# Designing a minibinder against an HscB homolog

The target is a homolog of the co-chaperone HscB from a Betaproteobacteria bacterium: MLLLDKNYFELLNLPRTFAIDERLLEQKYRDLVAAVHPDRFVTDSPEQRRLAMQAATLANEAWRCLRDPCSRAAYLCRLEGISVDAAARAGASAEFLTEQMEWREALDEARLAARLSDLQGLKINVAEARQRVLANVTELIDTRANFEAAAGLVGQLMYIDRFSEQVDEAIDDLS

The starting design is a 72-residue minibinder: SEPERLLRFVEETLAELERMPRDNPEKYLEYYGPGDFARKRLRELLAAGEIDREVVERELERFERLFDRVAQ

In silico complex, binder last:
């Protein structure tokens, strides 16, 4: 089967949607990797071996892209011809910026107080905000097909994920 | 005050951007980082007369130097 002309969803035989079953994604990835394993091409021509190696590389790329909600959303936007860079710049809101200021202040205060419970509470708040953004991306992509608005939210997801890492680092520093 | 809180947020955001790895800048991560949010808000407050021009210009110049270094 020629797999080089397929997008990642087609390559893994998955619906082209933002909402995915993560266990099914992993299963489809494992099935593809097994199907293109070199041991299945015992009497390979050089061309067949090259195609198998390309398919394995593409399977790994598809897996990394689709398993992460941020890169998955960006990829879906790109498939629709949307410049994620430009749309994400336009997507900031005063409400989101205010929330980020409050989070940064809470992180600083929790670090100064060396209070693990404050950091754990902040982590929960960040996770709840992340889920709200993900729900909005799901609605925009899967229900409204509004990929330009979804690309605006990708920037928020990137910031949230980076901030969550900083909270985790602060928690680790106290451990 | 709100302008002072924003300036502190900007300073901390710039410090985080300076600590990010330079050897693997995914372009859209650098592009979508907190820098774009902070720059936009600083310009809005400047236009509203709520923040000092010299302070804003200093912080914006720091953003530009940082982004130039990352783009290398």
């Amino acid at each position: 089967m020629l797999l080089l002309d397929k997008n990642y969803f087609e390559l893994l035989n998955l619906p082209r949607t933002f909402a995915i079953d993560e266990r099914l994604l992993e299963q489809k990835y494992r099935d593809l990797v097994a199907a293109v394993h070199p041991d299945r091409f015992v009497t390979d021509s050089p061309e067949q071996r090259r195609l198998a190696m390309q398919a394995a590389t593409l399977a790994n790329e598809a897996w990394r892209c689709l398993r992460d909600p941020c890169s998955r959303a960006a990829y879906l936007c790109r498939l629709e011809g949307i410049s994620v860079d430009a749309a994400a710049r336009a997507g900031a809101s005063a409400e989101f910026l205010t929330e980020q200021m409050e989070w940064r202040e809470a992180l600083d205060e929790a670090r100064l107080a060396a209070r693990l419970s404050d950091l754990q509470g902040l982590k929960i708040n960040v996770a709840e905000a992340r889920q709200r953004v993900l729900a909005n991306v799901t609605e925009l992509i899967d229900t409204r097909a509004n990929f330009e608005a979804a690309a605006g939210l990708v920037g928020q997801l990137m910031y949230i994920d980076r901030f969550s890492e900083q909270v985790d680092e602060a928690i680790d520093d106290l451990s | 005050s709100e302008p002072e809180r924003l300036l502190r947020f900007v300073e901390e955001t710039l410090a985080e951007l300076e600590r990010m790895p330079r050897d693997n800048p995914e372009k859209y991560l650098e592009y979508y980082g907190p820098g774009d949010f902070a720059r936009k808000r600083l310009r809005e407050l400047l236009a509203a007369g709520e923040i000092d021009r010299e302070v804003v210009e200093r912080e914006l110049e720091r953003f530009e130097r940082l982004f130039d270094r990352v783009a290398q």

The site is a mostly helical surface of the target, spanning V84 to D108 and M158 to Q166, with A92 and S93 in a loop. It mixes hydrophobic side chains, such as F96, L97 and M101, with charged ones, such as D85, R89, R104 and E105.

Every structure and outcome here comes from computation, and none from measurement. Each round mutates the best design so far and is judged against it. At the outset, the binder cannot be placed on the target with confidence.

## Round 1: Y31Q

Y31Q, in the binder's second helix, leaves predicted affinity about the same. An aromatic ring gives way to a flexible, polar amide, but neither version docks reliably, so there are no contacts to compare. The starting design is kept.

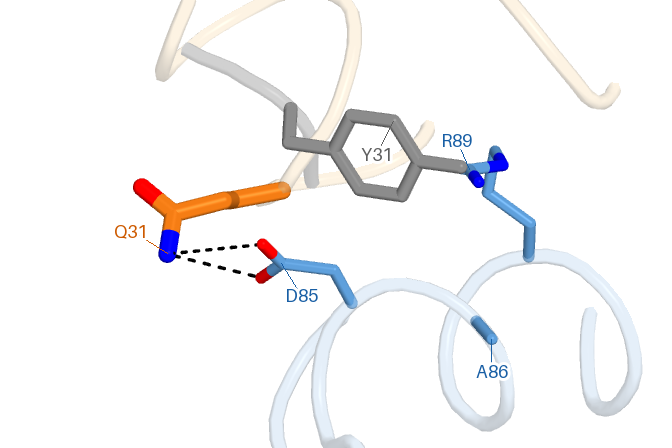
Y31Q is shown with target D85, A86 and R89; in the close-ups, the old side chain is gray, the new one orange and the target's residues blue. Throughout, dashed lines are the polar contacts of just the one model drawn; the text follows the consensus of the predictions, so the two can differ.

## Round 2: R5W

R5W is predicted to diminish binding and is dropped. It exchanges a positive charge in the binder's first helix for a bulky aromatic group. With both placements uncertain, the loss cannot be traced to a particular contact.

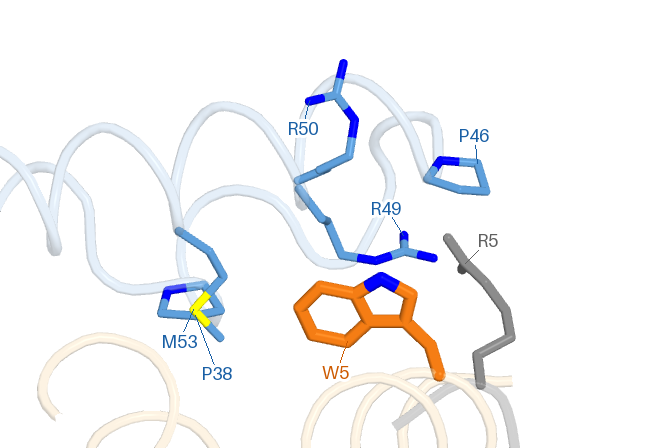
R5W appears with target P38, P46, R49, R50 and M53, with the old binder laid onto the new pose.

## Round 3: Y28M

The Y28M variant is about level with the starting design by the score. Methionine is a slimmer, more flexible hydrophobic residue for this second-helix position, but the binder's placement stays unresolved. Y28 remains.

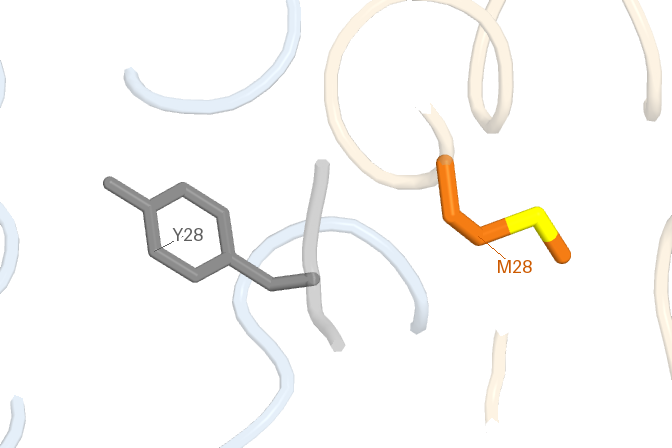
Y28M is shown with the old binder laid onto the new pose and no target residue close enough to draw.

## Round 4: E2D and F9Y

With E2D and F9Y together, predicted affinity is lower. Both are modest changes to the first helix: one shortens an acidic side chain, and the other adds a hydroxyl to a ring. No dependable interface emerges, and their effects cannot be separated. Neither is kept.

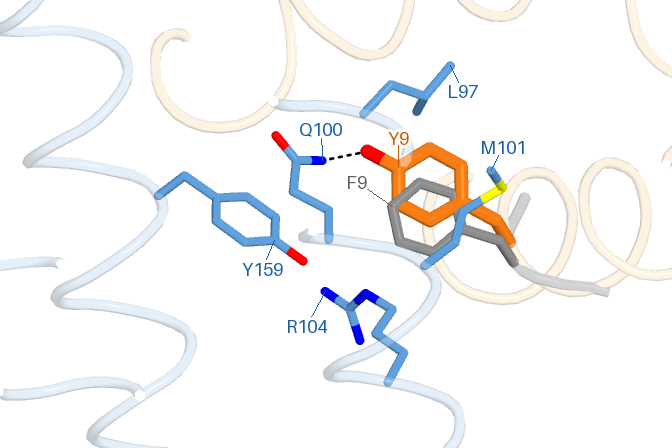
F9Y is shown with target L97, Q100, M101, R104 and Y159.

## Round 5: L6E

L6E is expected to make a weaker binder and is set aside. It puts a charge in place of a hydrophobic side chain in the first helix. That can be costly wherever leucine is buried, although these uncertain models cannot establish such a cause.

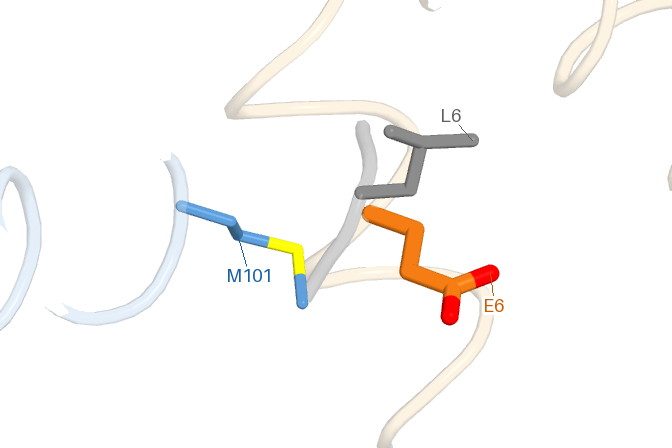
L6E is drawn with target M101.

## Round 6: L6S and Y31E

The combination of L6S and Y31E is inferior by the score and is discarded. Each helix trades a large side chain for a more polar one, and docking remains uncertain. Both replacements of L6 accompany a loss, which hints that its hydrophobicity matters, but Y31E could also be responsible here.

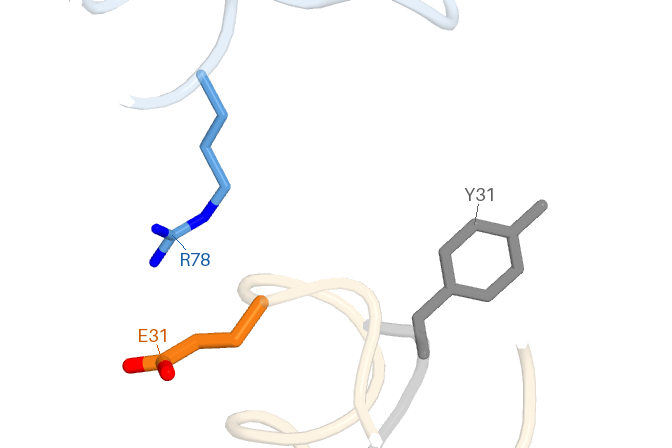
Y31E appears with target R78, with the old binder laid onto the new pose.

## Round 7: R5N

R5N lowers predicted affinity, so arginine stays. Asparagine is short and polar, quite unlike the tryptophan of round 2, yet both remove a positive charge. That charge may be useful, though no reliable contact supports the idea in this round.

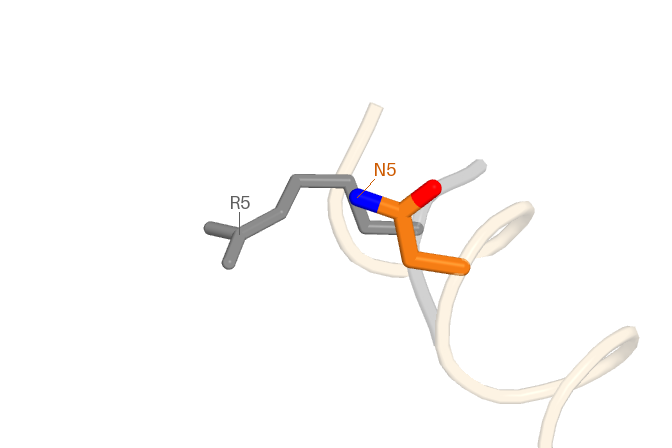
R5N is shown with the old binder laid onto the new pose and no target residue within drawing range.

## Round 8: E16F

E16F is predicted to diminish binding and is not retained. An acidic residue in the first helix becomes a nonpolar ring. Neither version settles convincingly on the target, leaving the result without a structural explanation.

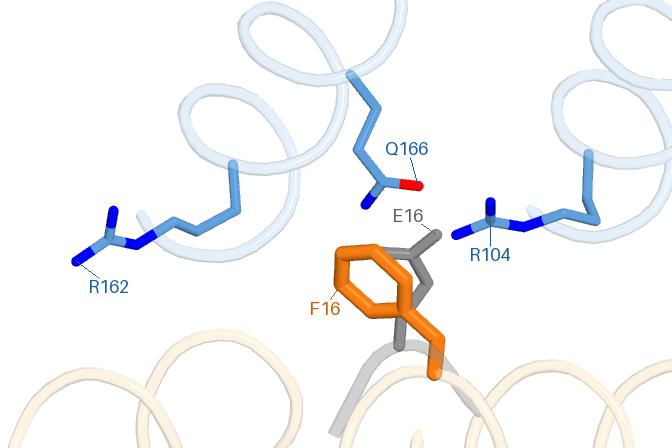
E16F is drawn with target R104, R162 and Q166.

## Round 9: F9M and E12D

Together, F9M and E12D give what is expected to be a weaker binder. The first helix loses a ring at position 9, while the acid at position 12 gets shorter. There are no trustworthy contacts to divide the blame, and both mutations are dropped.

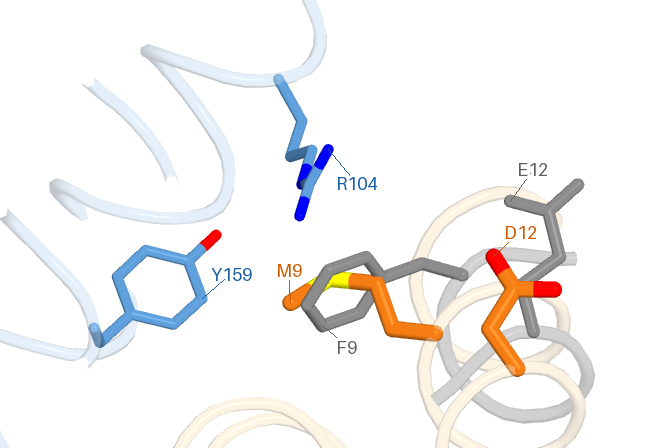
F9M and E12D appear with target R104 and Y159, with the old binder laid onto the new pose.

## Round 10: E16V

Predicted affinity is lower with E16V, which is also discarded. Valine is uncharged and branches next to the backbone, a shape that helices tend to disfavor. The binder's position on the target remains in doubt.

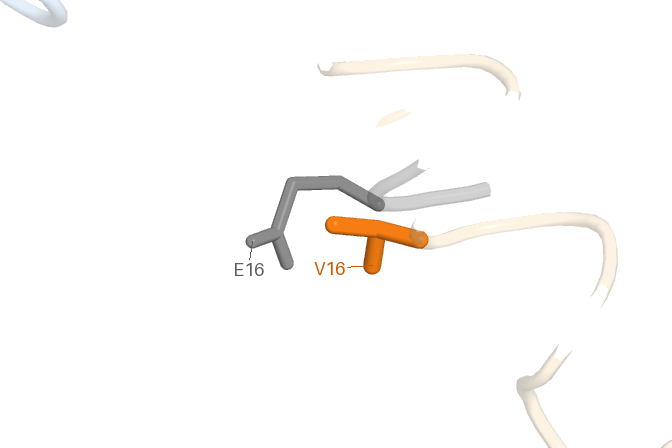
E16V is shown with the old binder laid onto the new pose and no target residue near enough to include.

## Round 11: E16T

E16T is inferior by the score, and docking is again uncertain. Threonine resembles valine in shape but carries a hydroxyl, so polarity alone does not seem to replace glutamate. Phenylalanine, valine and threonine all lack its negative charge, a plausible common cause of their losses. The starting design still stands.

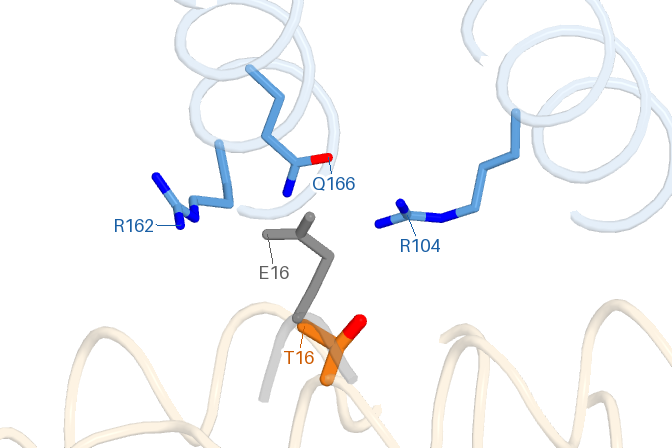
E16T is drawn with target R104, R162 and Q166.

## Round 12: P34I

P34I, in the second helix, is predicted to boost binding. Where the proline version has no reliable placement, the binder now docks with I34 nestled against target F96, L97, Q100 and Y159.

Isoleucine offers a branched hydrocarbon surface that suits this largely hydrophobic patch. It also restores the backbone NH that proline lacks, which may steady the helix. Either effect could contribute, and this variant becomes the best design so far.

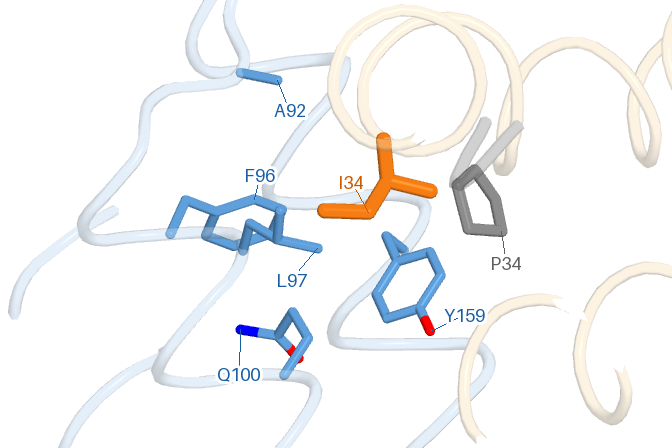
P34I appears with target A92, F96, L97, Q100 and Y159, with the old binder laid onto the new pose.

## Round 13: F37A

With F37A, predicted affinity is much higher. The second-helix phenylalanine lies against target A92, S93, A94 and L97, whereas alanine touches only A92 and L97.

Other contacts shift too. Binder L29 reaches target M158, and binder Y32 meets A88 and hydrogen-bonds to R89. Binder R5 leaves M101, and D36 loses its salt bridge to R89, while binder R39 is no longer close to that like-charged residue.

A reasonable inference is that the ring crowds the target's loop, and a methyl group lets the helix seat better. F37A is carried forward alongside P34I.

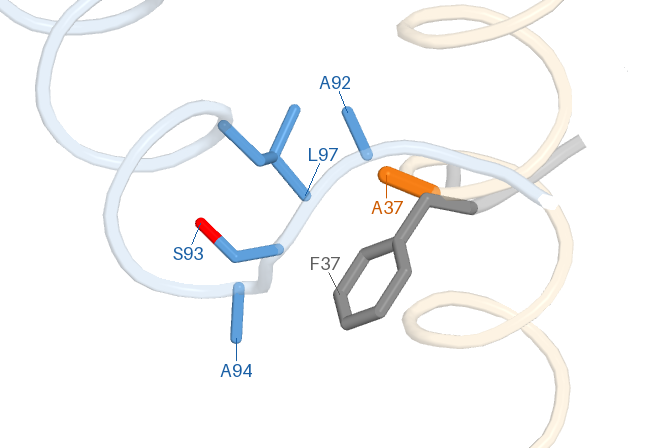
F37A is shown with target A92, S93, A94 and L97.

## Round 14: Y32E and A37Y

The Y32E and A37Y pair is far inferior by the score. Binder Y32 rests against target A88 and R89 and hydrogen-bonds to the latter; glutamate forms a salt bridge with R89 but gives up A88. Y37 spreads over target A92, S93, A94 and L97, hydrogen-bonding to the A94 backbone.

Despite these and other new contacts, binder G33 loses its backbone hydrogen bonds to A88 and A92, and binder D36 parts from G91. A ring at position 37 may again be holding the helix away, though Y32E could share the blame. Both are dropped.

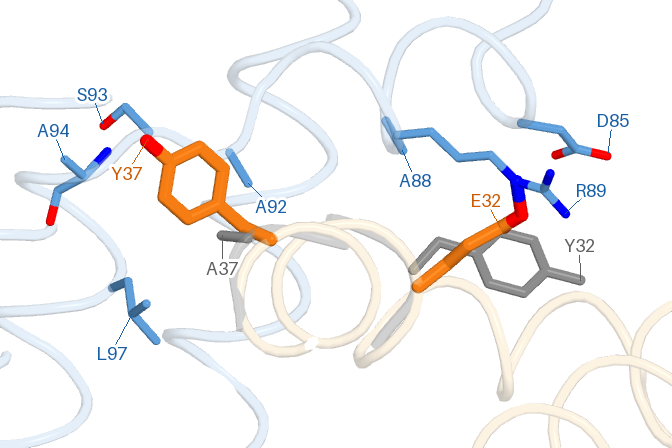
A37Y and Y32E are drawn with target D85, A88, R89, A92, S93, A94 and L97.

## Round 15: R5E

R5E is expected to make a much weaker binder. In the best design so far, R5 forms a salt bridge with target E105; with glutamate there, the binder no longer docks reliably.

Reversing the charge probably turns attraction into repulsion. Tryptophan, asparagine and glutamate have now all fared worse than arginine, consistent with a preference for positive charge. R5 stays.

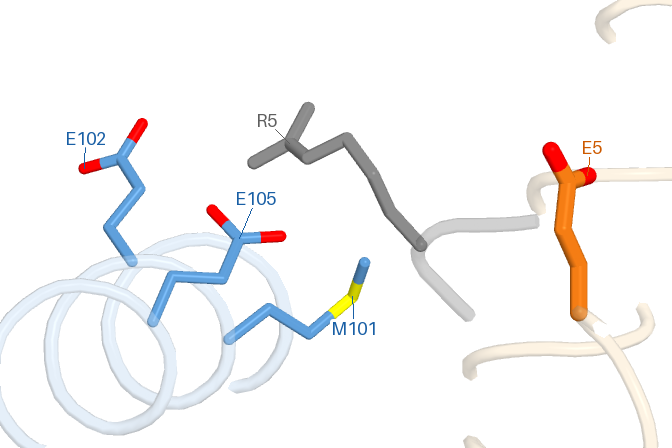
R5E appears with target M101, E102 and E105, with the variant laid onto the earlier design's pose.

## Round 16: P25R and E30P

P25R and E30P together are superior by the score. In the second helix, P25 has no lasting contact with the target, but R25 forms a salt bridge with D85. P30 leans on target M158, as E30 does, now with a nonpolar ring that may suit methionine better.

Binder K27 no longer sits near the like-charged target R162, and binder D36 regains its salt bridge to R89. On the other hand, binder R39 is near R89 again, Y32 loses its hydrogen bond to it, and L29 leaves M158. The new charge pair plausibly helps, but neither mutation is tested alone. Both enter the best design so far.

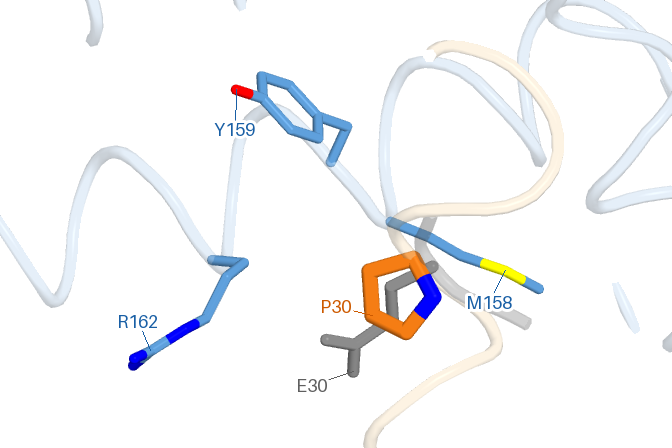
E30P is shown with target M158, Y159 and R162.

## Round 17: Y32F and I34F

Combining Y32F with I34F is predicted to diminish binding sharply. Binder F32 keeps contact with target R89 but loses A88. F34 touches only L97, giving up the contacts I34 makes with F96, Q100 and Y159. In the first helix, E12 also loses its salt bridge to target R104.

The rigid ring at position 34 may fit the patch poorly despite being hydrophobic, although the missing hydroxyl at position 32 could matter too. Neither mutation is kept.

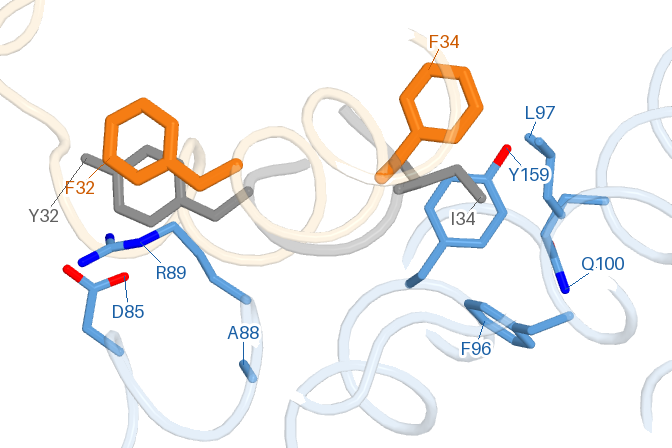
I34F and Y32F are drawn with target D85, A88, R89, F96, L97, Q100 and Y159.

## Round 18: F9I

Predicted affinity is far lower with F9I. Binder F9 spans target L97, Q100, M101 and R104, while isoleucine reaches only Q100 and M101. Binder R5, L6 and R8 pick up contacts, and E12 moves clear of the like-charged D108, but the salt bridges from binder E16 to R104 and from R25 to D85 disappear.

Phenylalanine's broad, nonpolar face seems to fit especially well here. The earlier losses with tyrosine and methionine agree, though each came with a second mutation. F9 is retained.

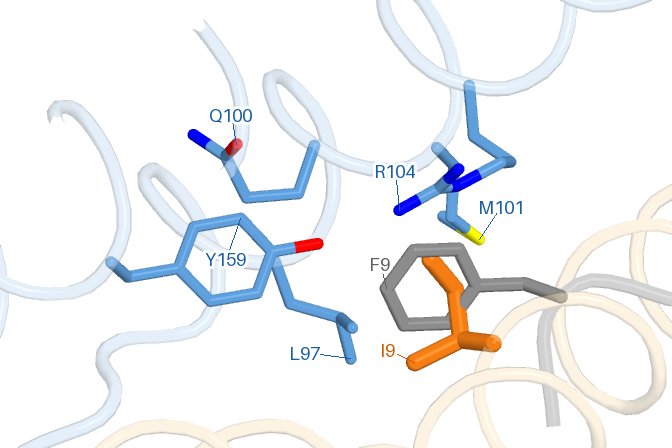
F9I is shown with target L97, Q100, M101, R104 and Y159.

## The final design

The overall best comes from round 16 and carries P25R, E30P, P34I and F37A. It is far superior to the starting design by the score, and its interface is predicted with confidence.

Its sequence is: SEPERLLRFVEETLAELERMPRDNREKYLPYYGIGDAARKRLRELLAAGEIDREVVERELERFERLFDRVAQ

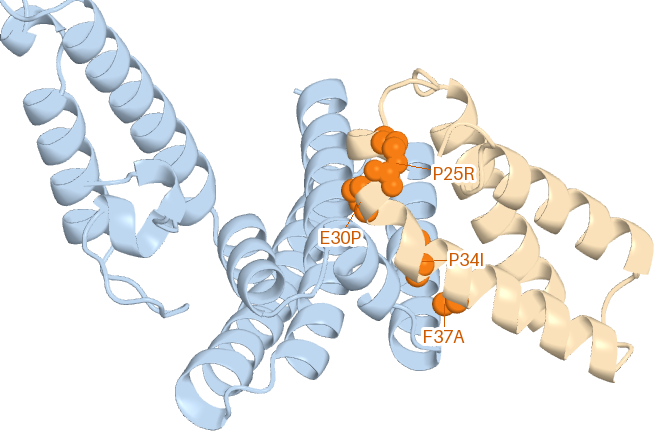
The final complex shows the target in pale blue and the binder in pale orange, with side chains that differ from the start as orange spheres.

## What this target wants from a binder

The predictions favor a well-fitted hydrophobic center. Binder I34 sits against target F96, L97, Q100 and Y159, while binder F9 covers L97 through R104 and L6 meets M101. Shape appears to matter: phenylalanine does much better than isoleucine at position 9, yet the variant with phenylalanine at 34 does poorly.

Beside the target's loop, the models favor alanine at binder position 37, with G33 close enough to hydrogen-bond to the A88 backbone. Binder Y32 lies against A88 and R89, and Y31 against Y159 and R162, though Y31 is never varied in a reliably docked design. L29 and P30 add nonpolar contacts near target V84 and M158, respectively.

Around this center, the predictions favor complementary charges: binder R5 with target E105, R25 with D85, E12 and E16 with R104, and D36 with R89. Positions 5 and 16 have the most direct support from single mutations. Like charges remain close between binder E12 and target D108, and between binder R39 and target R89; their cost is never isolated.

The predictions argue against proline at 34, bulky rings at 37, glutamate or serine at 6, and removing the charges at 5 or 16.